Client: What chemical problem does this site on the Staphylococcus DinB family protein pose?

Consultant: It mixes helices and loops, with aromatic and aliphatic groups beside charged and polar ones. A binder has to cover greasy surface while replacing the hydrogen bonds that polar groups give up with water.

Client: The target sequence is MMDLNEYEWVKQNRNILLEQCSILDENEFSKEFEFGFQSIKKSLIHIAGCYHAWLGSFVLEKTKTPLFTSEEIEELEIDDIKQYFLQADQYMEEILKRSSNELDNYIEKSPEWKQGNETIMKTMHQLLFHSVTHEYHHKGQIVTMLRMLGYTPNNTDVLFLDI

The starting design, an 80-residue minibinder, is SSRQEIGRFLMLFNRKSREEFLEFVRENPDFFEGVREREFPEFESLEDLLEEAEDESEEGEELLRKLMRDARDFFFMQQL

Predicted complex (target, then binder):
Amino acid sequence: MMDLNEYEWVKQNRNILLEQCSILDENEFSKEFEFGFQSIKKSLIHIAGCYHAWLGSFVLEKTKTPLFTSEEIEELEIDDIKQYFLQADQYMEEILKRSSNELDNYIEKSPEWKQGNETIMKTMHQLLFHSVTHEYHHKGQIVTMLRMLGYTPNNTDVLFLDI
Amino acid sequence: SSRQEIGRFLMLFNRKSREEFLEFVRENPDFFEGVREREFPEFESLEDLLEEAEDESEEGEELLRKLMRDARDFFFMQQL
């Protein structure tokens, strides 16, 4: 079971990546590629959006509109994205304080933000693990985008964190 | 069309013609009604949006291109 200490490692990894992304100019930050989520900017927003959608909305019911529209995304800057992640962290940390029995109970809902009105039946444990692995999937795509822009990505492997 | 076919088309839309865009929208009305509802709430229906986007003016061309870009973002945001 992932715990608060392991999630601290996830946050430290992400902060290294966010700091490197902060040095990009707007053209680099918003440059569209033909893979992944099209840009570093949209990829970061999507990572945080996954936490907001599953944890903030589906599990905790603290928002009905966890995701941004295209127009809203266009207006976001790196500091806005950092704030979006900080709120995502609060959702995750609240869930990680719950008992193992609570984390393994099924939640069954039809979230308004998911097209098709499909009923989703998942546990909090499944959703928090999904959210973290989803982040690392897209982090790999962002690292590739950084290399394609001519940057050497900072080392964001958990084994090399100064913990 | 399958979710994979929708994703593939939208990832490569810069290589598609105006006629290909319009045909694709009409072949996938449920998906694009979702896009209309989320990204284009000023239009009451997908058909109303398409009537404006089909206009061969500069404004119609810009609307159709915006529709494809916003559809791509919408599709991506659904890959949670």

Consultant: All the structures and outcomes here are computed, so treat them as plausible estimates rather than measurements.

Client: What does R38Y do, in the binder's helix 3?

Consultant: It is predicted to strengthen binding and becomes the running best. Like arginine, tyrosine hydrogen-bonds to the backbone of target Leu67 and rests against Thr69, but it also reaches Phe68. The ring probably suits this partly greasy loop, although the binder loses contacts with target His46.

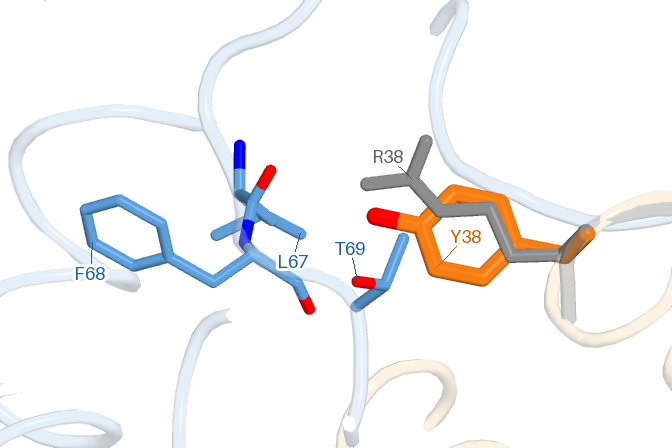
R38Y beside target Leu67, Phe68 and Thr69, with the old side chain gray, the new one orange and target residues blue. In every panel, a dashed line is a polar contact in that particular model; the description keeps to bonds found in a majority of the models.

Client: What about E39P with R69V, in helices 3 and 5?

Consultant: Predicted binding is far weaker, with no reliable docking arrangement. In the running best, Glu39 hydrogen-bonds to target Ser70, and Arg69 forms a salt bridge with target Glu32. Neither replacement can do the same, and proline may distort the helix.

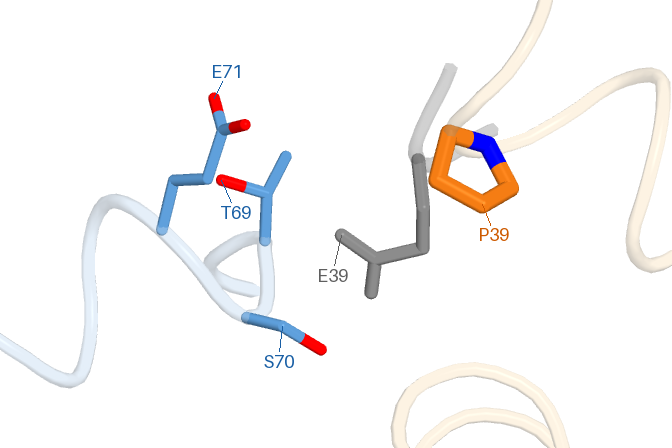
E39P near target Thr69, Ser70 and Glu71.

Client: And F76S, in helix 5?

Consultant: It is predicted to be tolerated, with no real gain, and is not kept. Serine touches target Phe37 as phenylalanine does, suggesting that a large ring is unnecessary here.

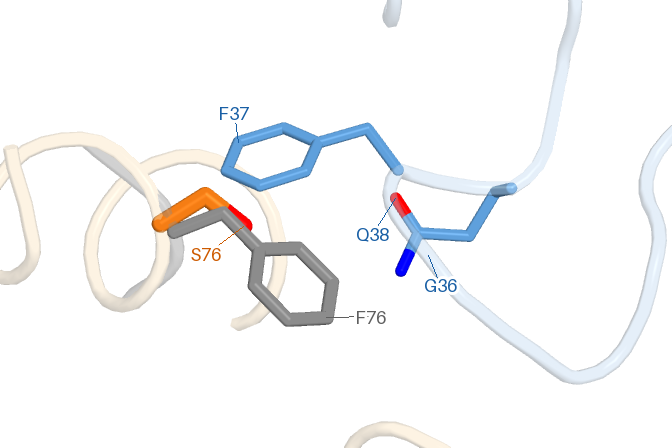
F76S beside target Gly36, Phe37 and Gln38.

Client: Suppose F76S comes with D70N, in the same helix?

Consultant: This mutant is superior by the score, and both changes enter the running best. Since F76S alone is neutral, the gain points to D70N. Asn70 touches and hydrogen-bonds to target Ser70 just as aspartate does, while Ser76 still meets target Phe37. The contacts don't explain the gain, though shedding a negative charge may help.

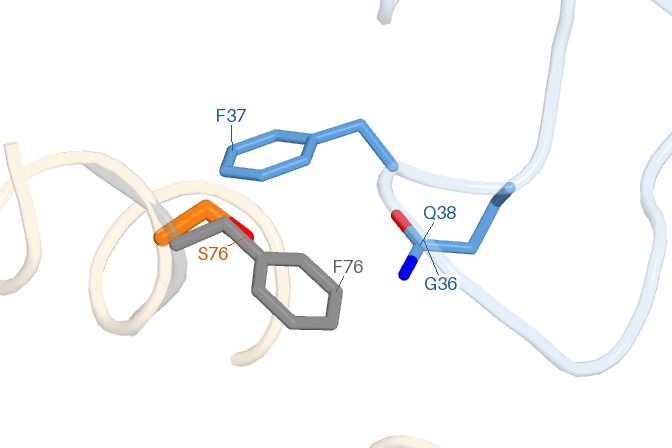
F76S in the double mutant, with target Gly36, Phe37 and Gln38.

Client: How do Y38R and R69P fare?

Consultant: They are predicted to be very damaging, and the binder's placement becomes uncertain. The ring against target Phe68 and Thr69 is removed. Arg69 only grazes the target in the running best, but proline could disrupt helix 5.

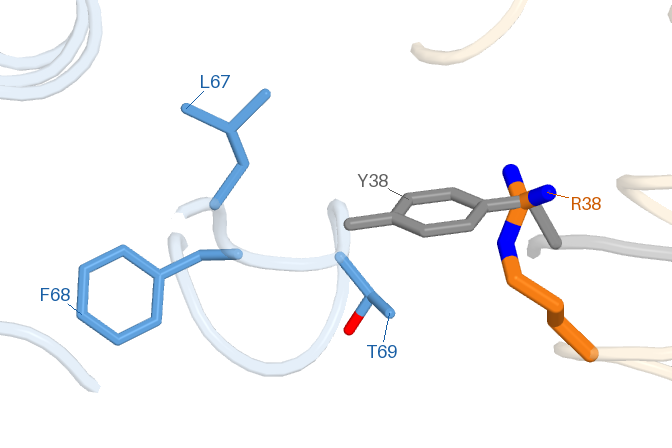
Y38R laid onto the earlier design's pose, near target Leu67, Phe68 and Thr69.

Client: What happens with E39R and R69Q?

Consultant: The pair is far inferior by the score. Arg39 still touches target Thr69 but lacks glutamate's hydrogen bonds to Ser70, and Gln69 merely brushes the target. Binder Tyr38 also loses its hold on the target loop, so the disturbance seems to spread.

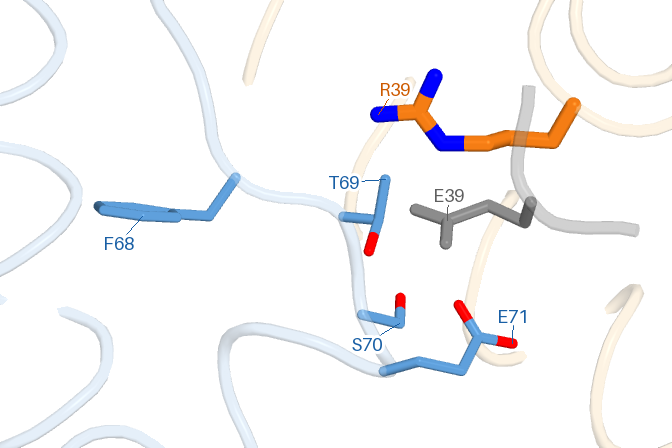
E39R near target Phe68, Thr69, Ser70 and Glu71.

Client: And Y38W with S76N?

Consultant: Together they are predicted to be advantageous, and both join the running best. Trp38 gives up tyrosine's hydrogen bond but lies across target Leu67, Phe68 and Thr69. Asn76 keeps the contact with target Phe37 and adds a hydrogen bond to Gln38. Either the broader ring or the added amide could be responsible.

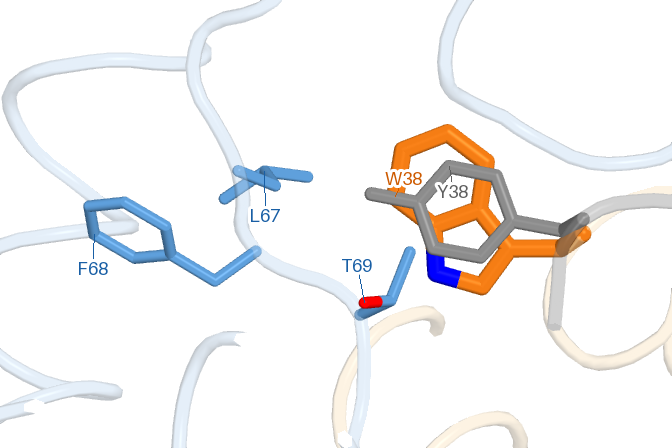
Y38W against target Leu67, Phe68 and Thr69.

Client: What about K66Y and R69W, both in helix 5?

Consultant: They are predicted to weaken binding greatly, leaving no dependable pose. Tyrosine cannot reproduce the salt bridge from Lys66 to target Glu71. Arg69 has no lasting contact to lose, but tryptophan may fit poorly in these charged surroundings.

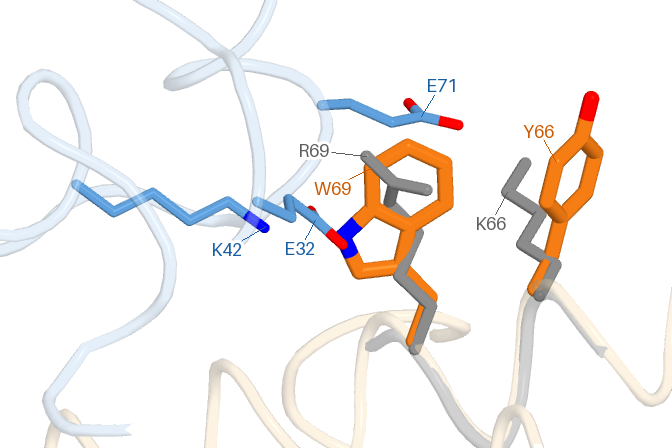
K66Y and R69W laid onto the earlier design's pose, near target Glu32, Lys42 and Glu71.

Client: And E39A with M77V, in helices 3 and 5?

Consultant: Predicted binding is much weaker. Ala39 loses glutamate's hold on target Thr69 and Ser70. Val77 keeps methionine's contact with target Leu67 and adds Trp113, but binder Trp38 slips off Leu67 and Phe68. The two changes' effects cannot be separated.

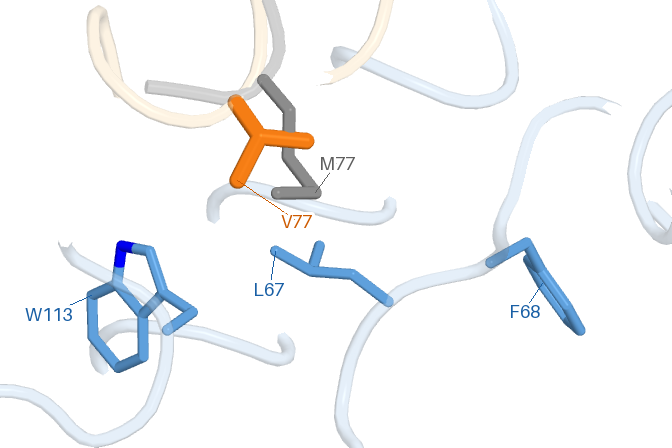
M77V near target Leu67, Phe68 and Trp113.

Client: What does M77E do alone?

Consultant: It is far inferior by the score. Glutamate still touches target Leu67 and gains a hydrogen bond to the Phe68 backbone, while binder Trp38 loses Leu67. That bond probably cannot repay the cost of putting a charge against a hydrophobic patch.

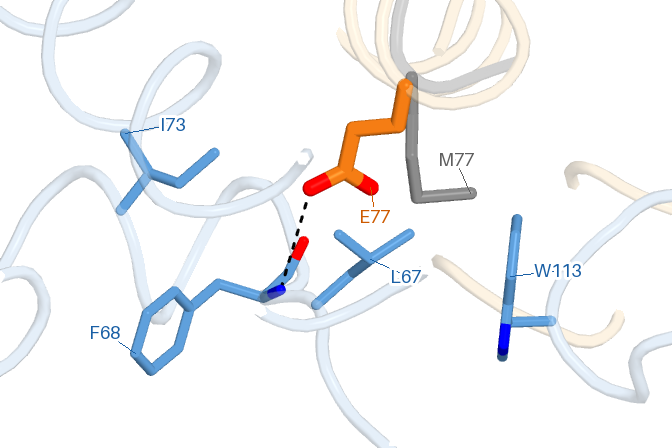
M77E near target Leu67, Phe68, Ile73 and Trp113.

Client: How about N76Q?

Consultant: It is predicted to weaken binding. Glutamine keeps asparagine's contacts with target Phe37 and Gln38, and adds a hydrogen bond to the Gly36 backbone. The contacts don't account for the loss, though the longer side chain may cost more to hold still.

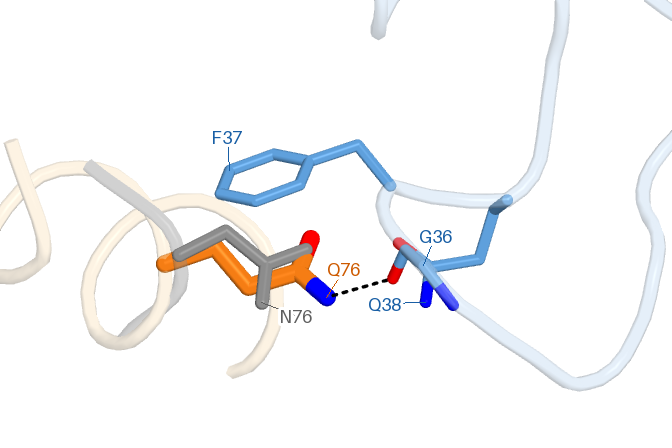
N76Q beside target Gly36, Phe37 and Gln38.

Client: And L80M, at the binder's tail?

Consultant: It is level by the score, so leucine stays. Methionine keeps target His46, Cys50 and Leu67, and trades packing against Trp54 and Trp113 for Gly49. The backbone hydrogen bonds to target Trp54 and His130 persist. This pocket appears to accept either hydrophobic shape.

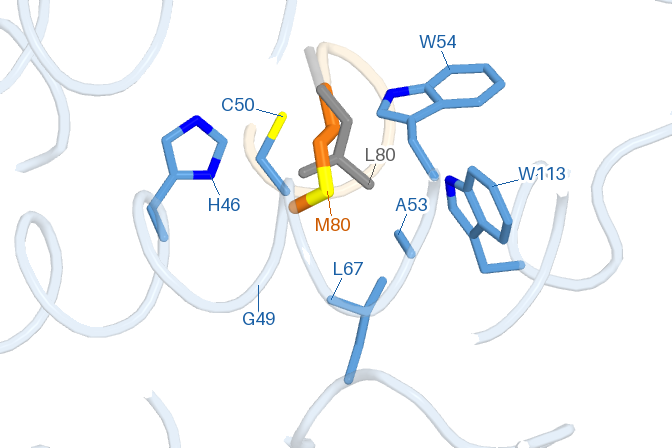
L80M among target His46, Gly49, Cys50, Trp54, Leu67 and Trp113.

Client: What about R15A, in helix 1, with E39N?

Consultant: That mutant is predicted to be severely damaging. Ala15 loses arginine's salt bridge to target Glu34. Asn39 retains only the hydrogen bond to the backbone of target Ser70, and binder Asn70 loses its own bond to that serine. Either weakened anchor could matter.

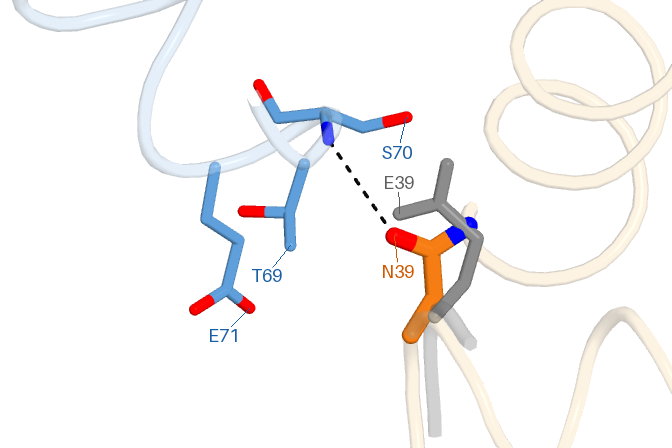
E39N near target Thr69, Ser70 and Glu71.

Client: And D48E, in helix 4, with N76F?

Consultant: Predicted binding is weaker. Neither acid at position 48 makes a stable contact. Phe76 touches target Phe37 but cannot hydrogen-bond to Gln38, and binder Asp30 and Gln78 lose bonds to the target's Trp113–Gln115 loop. Position 76 is the likelier cause, though it is not isolated here.

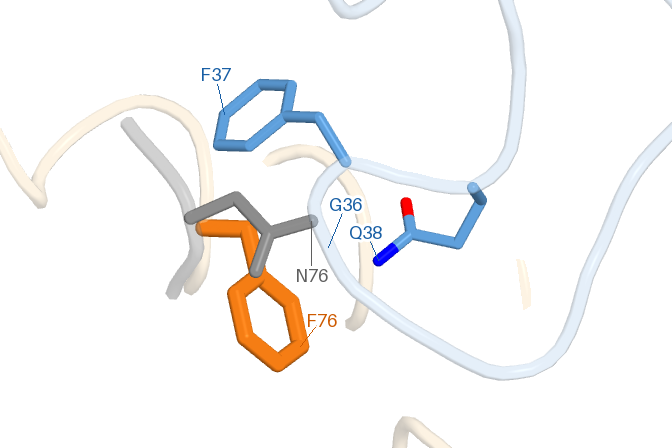
N76F beside target Gly36, Phe37 and Gln38.

Client: What does F74D do, in helix 5?

Consultant: It is predicted to weaken binding sharply. Phenylalanine rests against target Gln115, whereas aspartate only skims Ser70, and binder Asp30, Trp38 and Asn70 each lose a contact. The ring may help seat the binder as a whole.

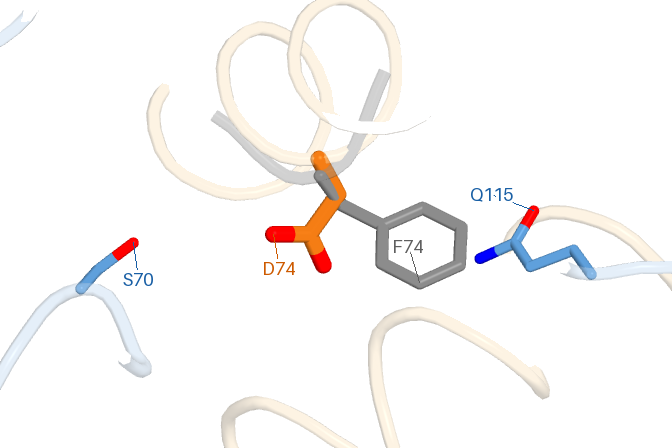
F74D with target Ser70 and Gln115.

Client: And L12I with R72Q, in helices 1 and 5?

Consultant: The pair is predicted to be tolerated but brings no gain, so it is set aside. Ile12 has less contact with target Glu34 than leucine does. Gln72 still touches target Gln38, but loses arginine's hydrogen bond there and its salt bridge to Glu32. Removing a positive charge near target Lys42 may compensate.

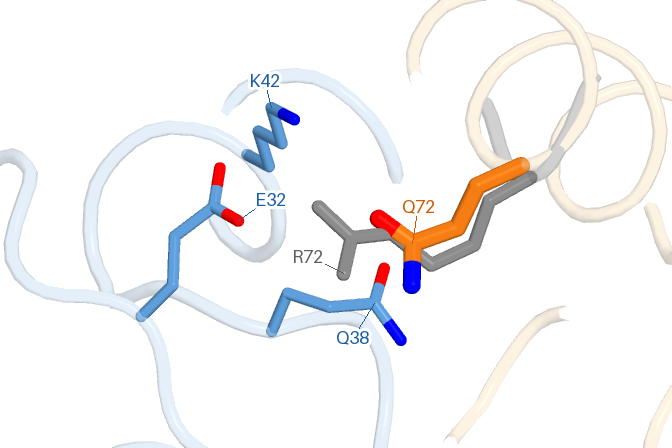
R72Q near target Glu32, Gln38 and Lys42.

Client: How about M11S and F31R, in helices 1 and 3?

Consultant: This mutant is greatly inferior by the score. Ser11 loses methionine's packing against target Glu34 and Phe35, and the salt bridge from binder Arg15 goes too. Arg31 gains a backbone hydrogen bond to target Gln115, which phenylalanine hardly reaches, but binder Asp30 loses one. Removing these hydrophobic side chains might also loosen the binder's fold.

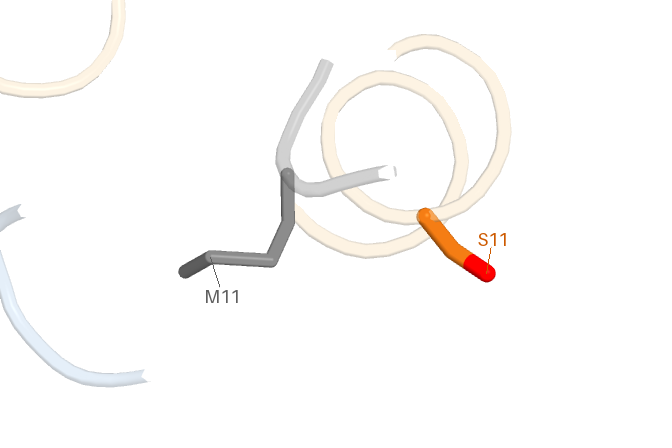
M11S, with the old binder laid onto the new pose and no target residue close enough to draw.

Client: And R15V with L80N?

Consultant: Predicted binding is far weaker, and no trustworthy pose emerges. Valine cannot form the salt bridge to target Glu34, and asparagine replaces the leucine nestled among target Cys50, Trp54, Leu67 and Trp113 with a polar amide. Either change could be to blame.

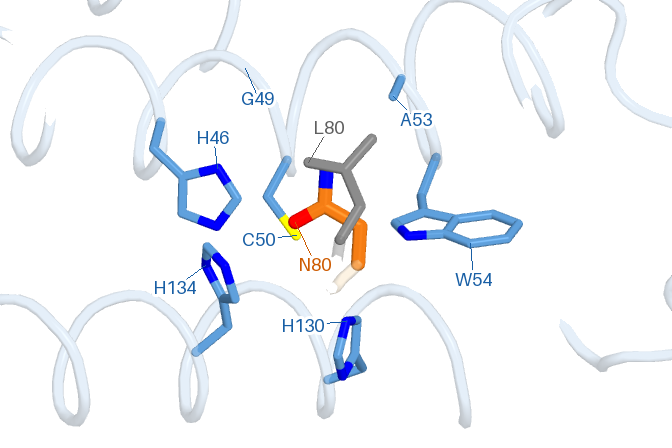
L80N laid onto the earlier design's pose, near target His46, Cys50, Trp54 and His130.

Client: Which design comes out best overall?

Consultant: The one carrying R38W, D70N and F76N. It is far superior to the start by the score, and its interface is predicted with confidence.

Its sequence is SSRQEIGRFLMLFNRKSREEFLEFVRENPDFFEGVREWEFPEFESLEDLLEEAEDESEEGEELLRKLMRNARDFFNMQQL

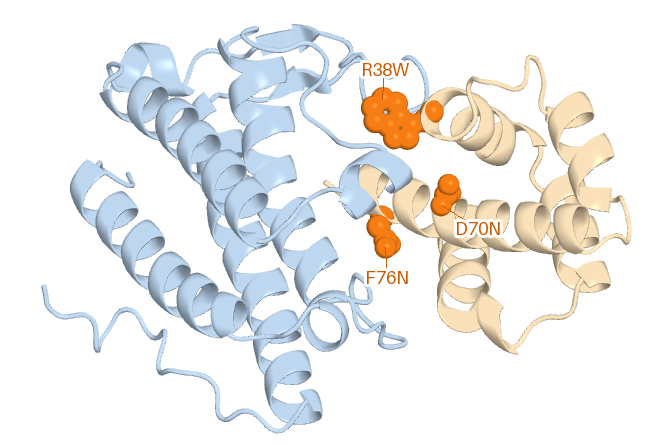
The final complex, with the target pale blue, the binder pale orange and the side chains that differ from the start as orange spheres.

Client: So what does this target want from a binder?

Consultant: The predictions favor an aromatic ring at binder position 38, against the target's Leu67–Thr69 loop, with hydrophobic Met77 and Phe74 nearby and leucine or methionine in the pocket at 80. They favor asparagine at 70, facing target Ser70, and at 76, facing target Phe37 and Gln38.

Binder Glu39, Arg15, Lys66 and Met11 look worth keeping, though each is changed only in pairs. Binder Asp73 with target Lys42, and binder Gln78 along the target's Trp113–Gln115 loop, also carry the modelled interface but go untested.

The predictions argue against acids at 74 and 77, against lengthening Asn76 to glutamine, and probably against proline in the contacting helices. They also caution against judging a change by its new hydrogen bonds alone.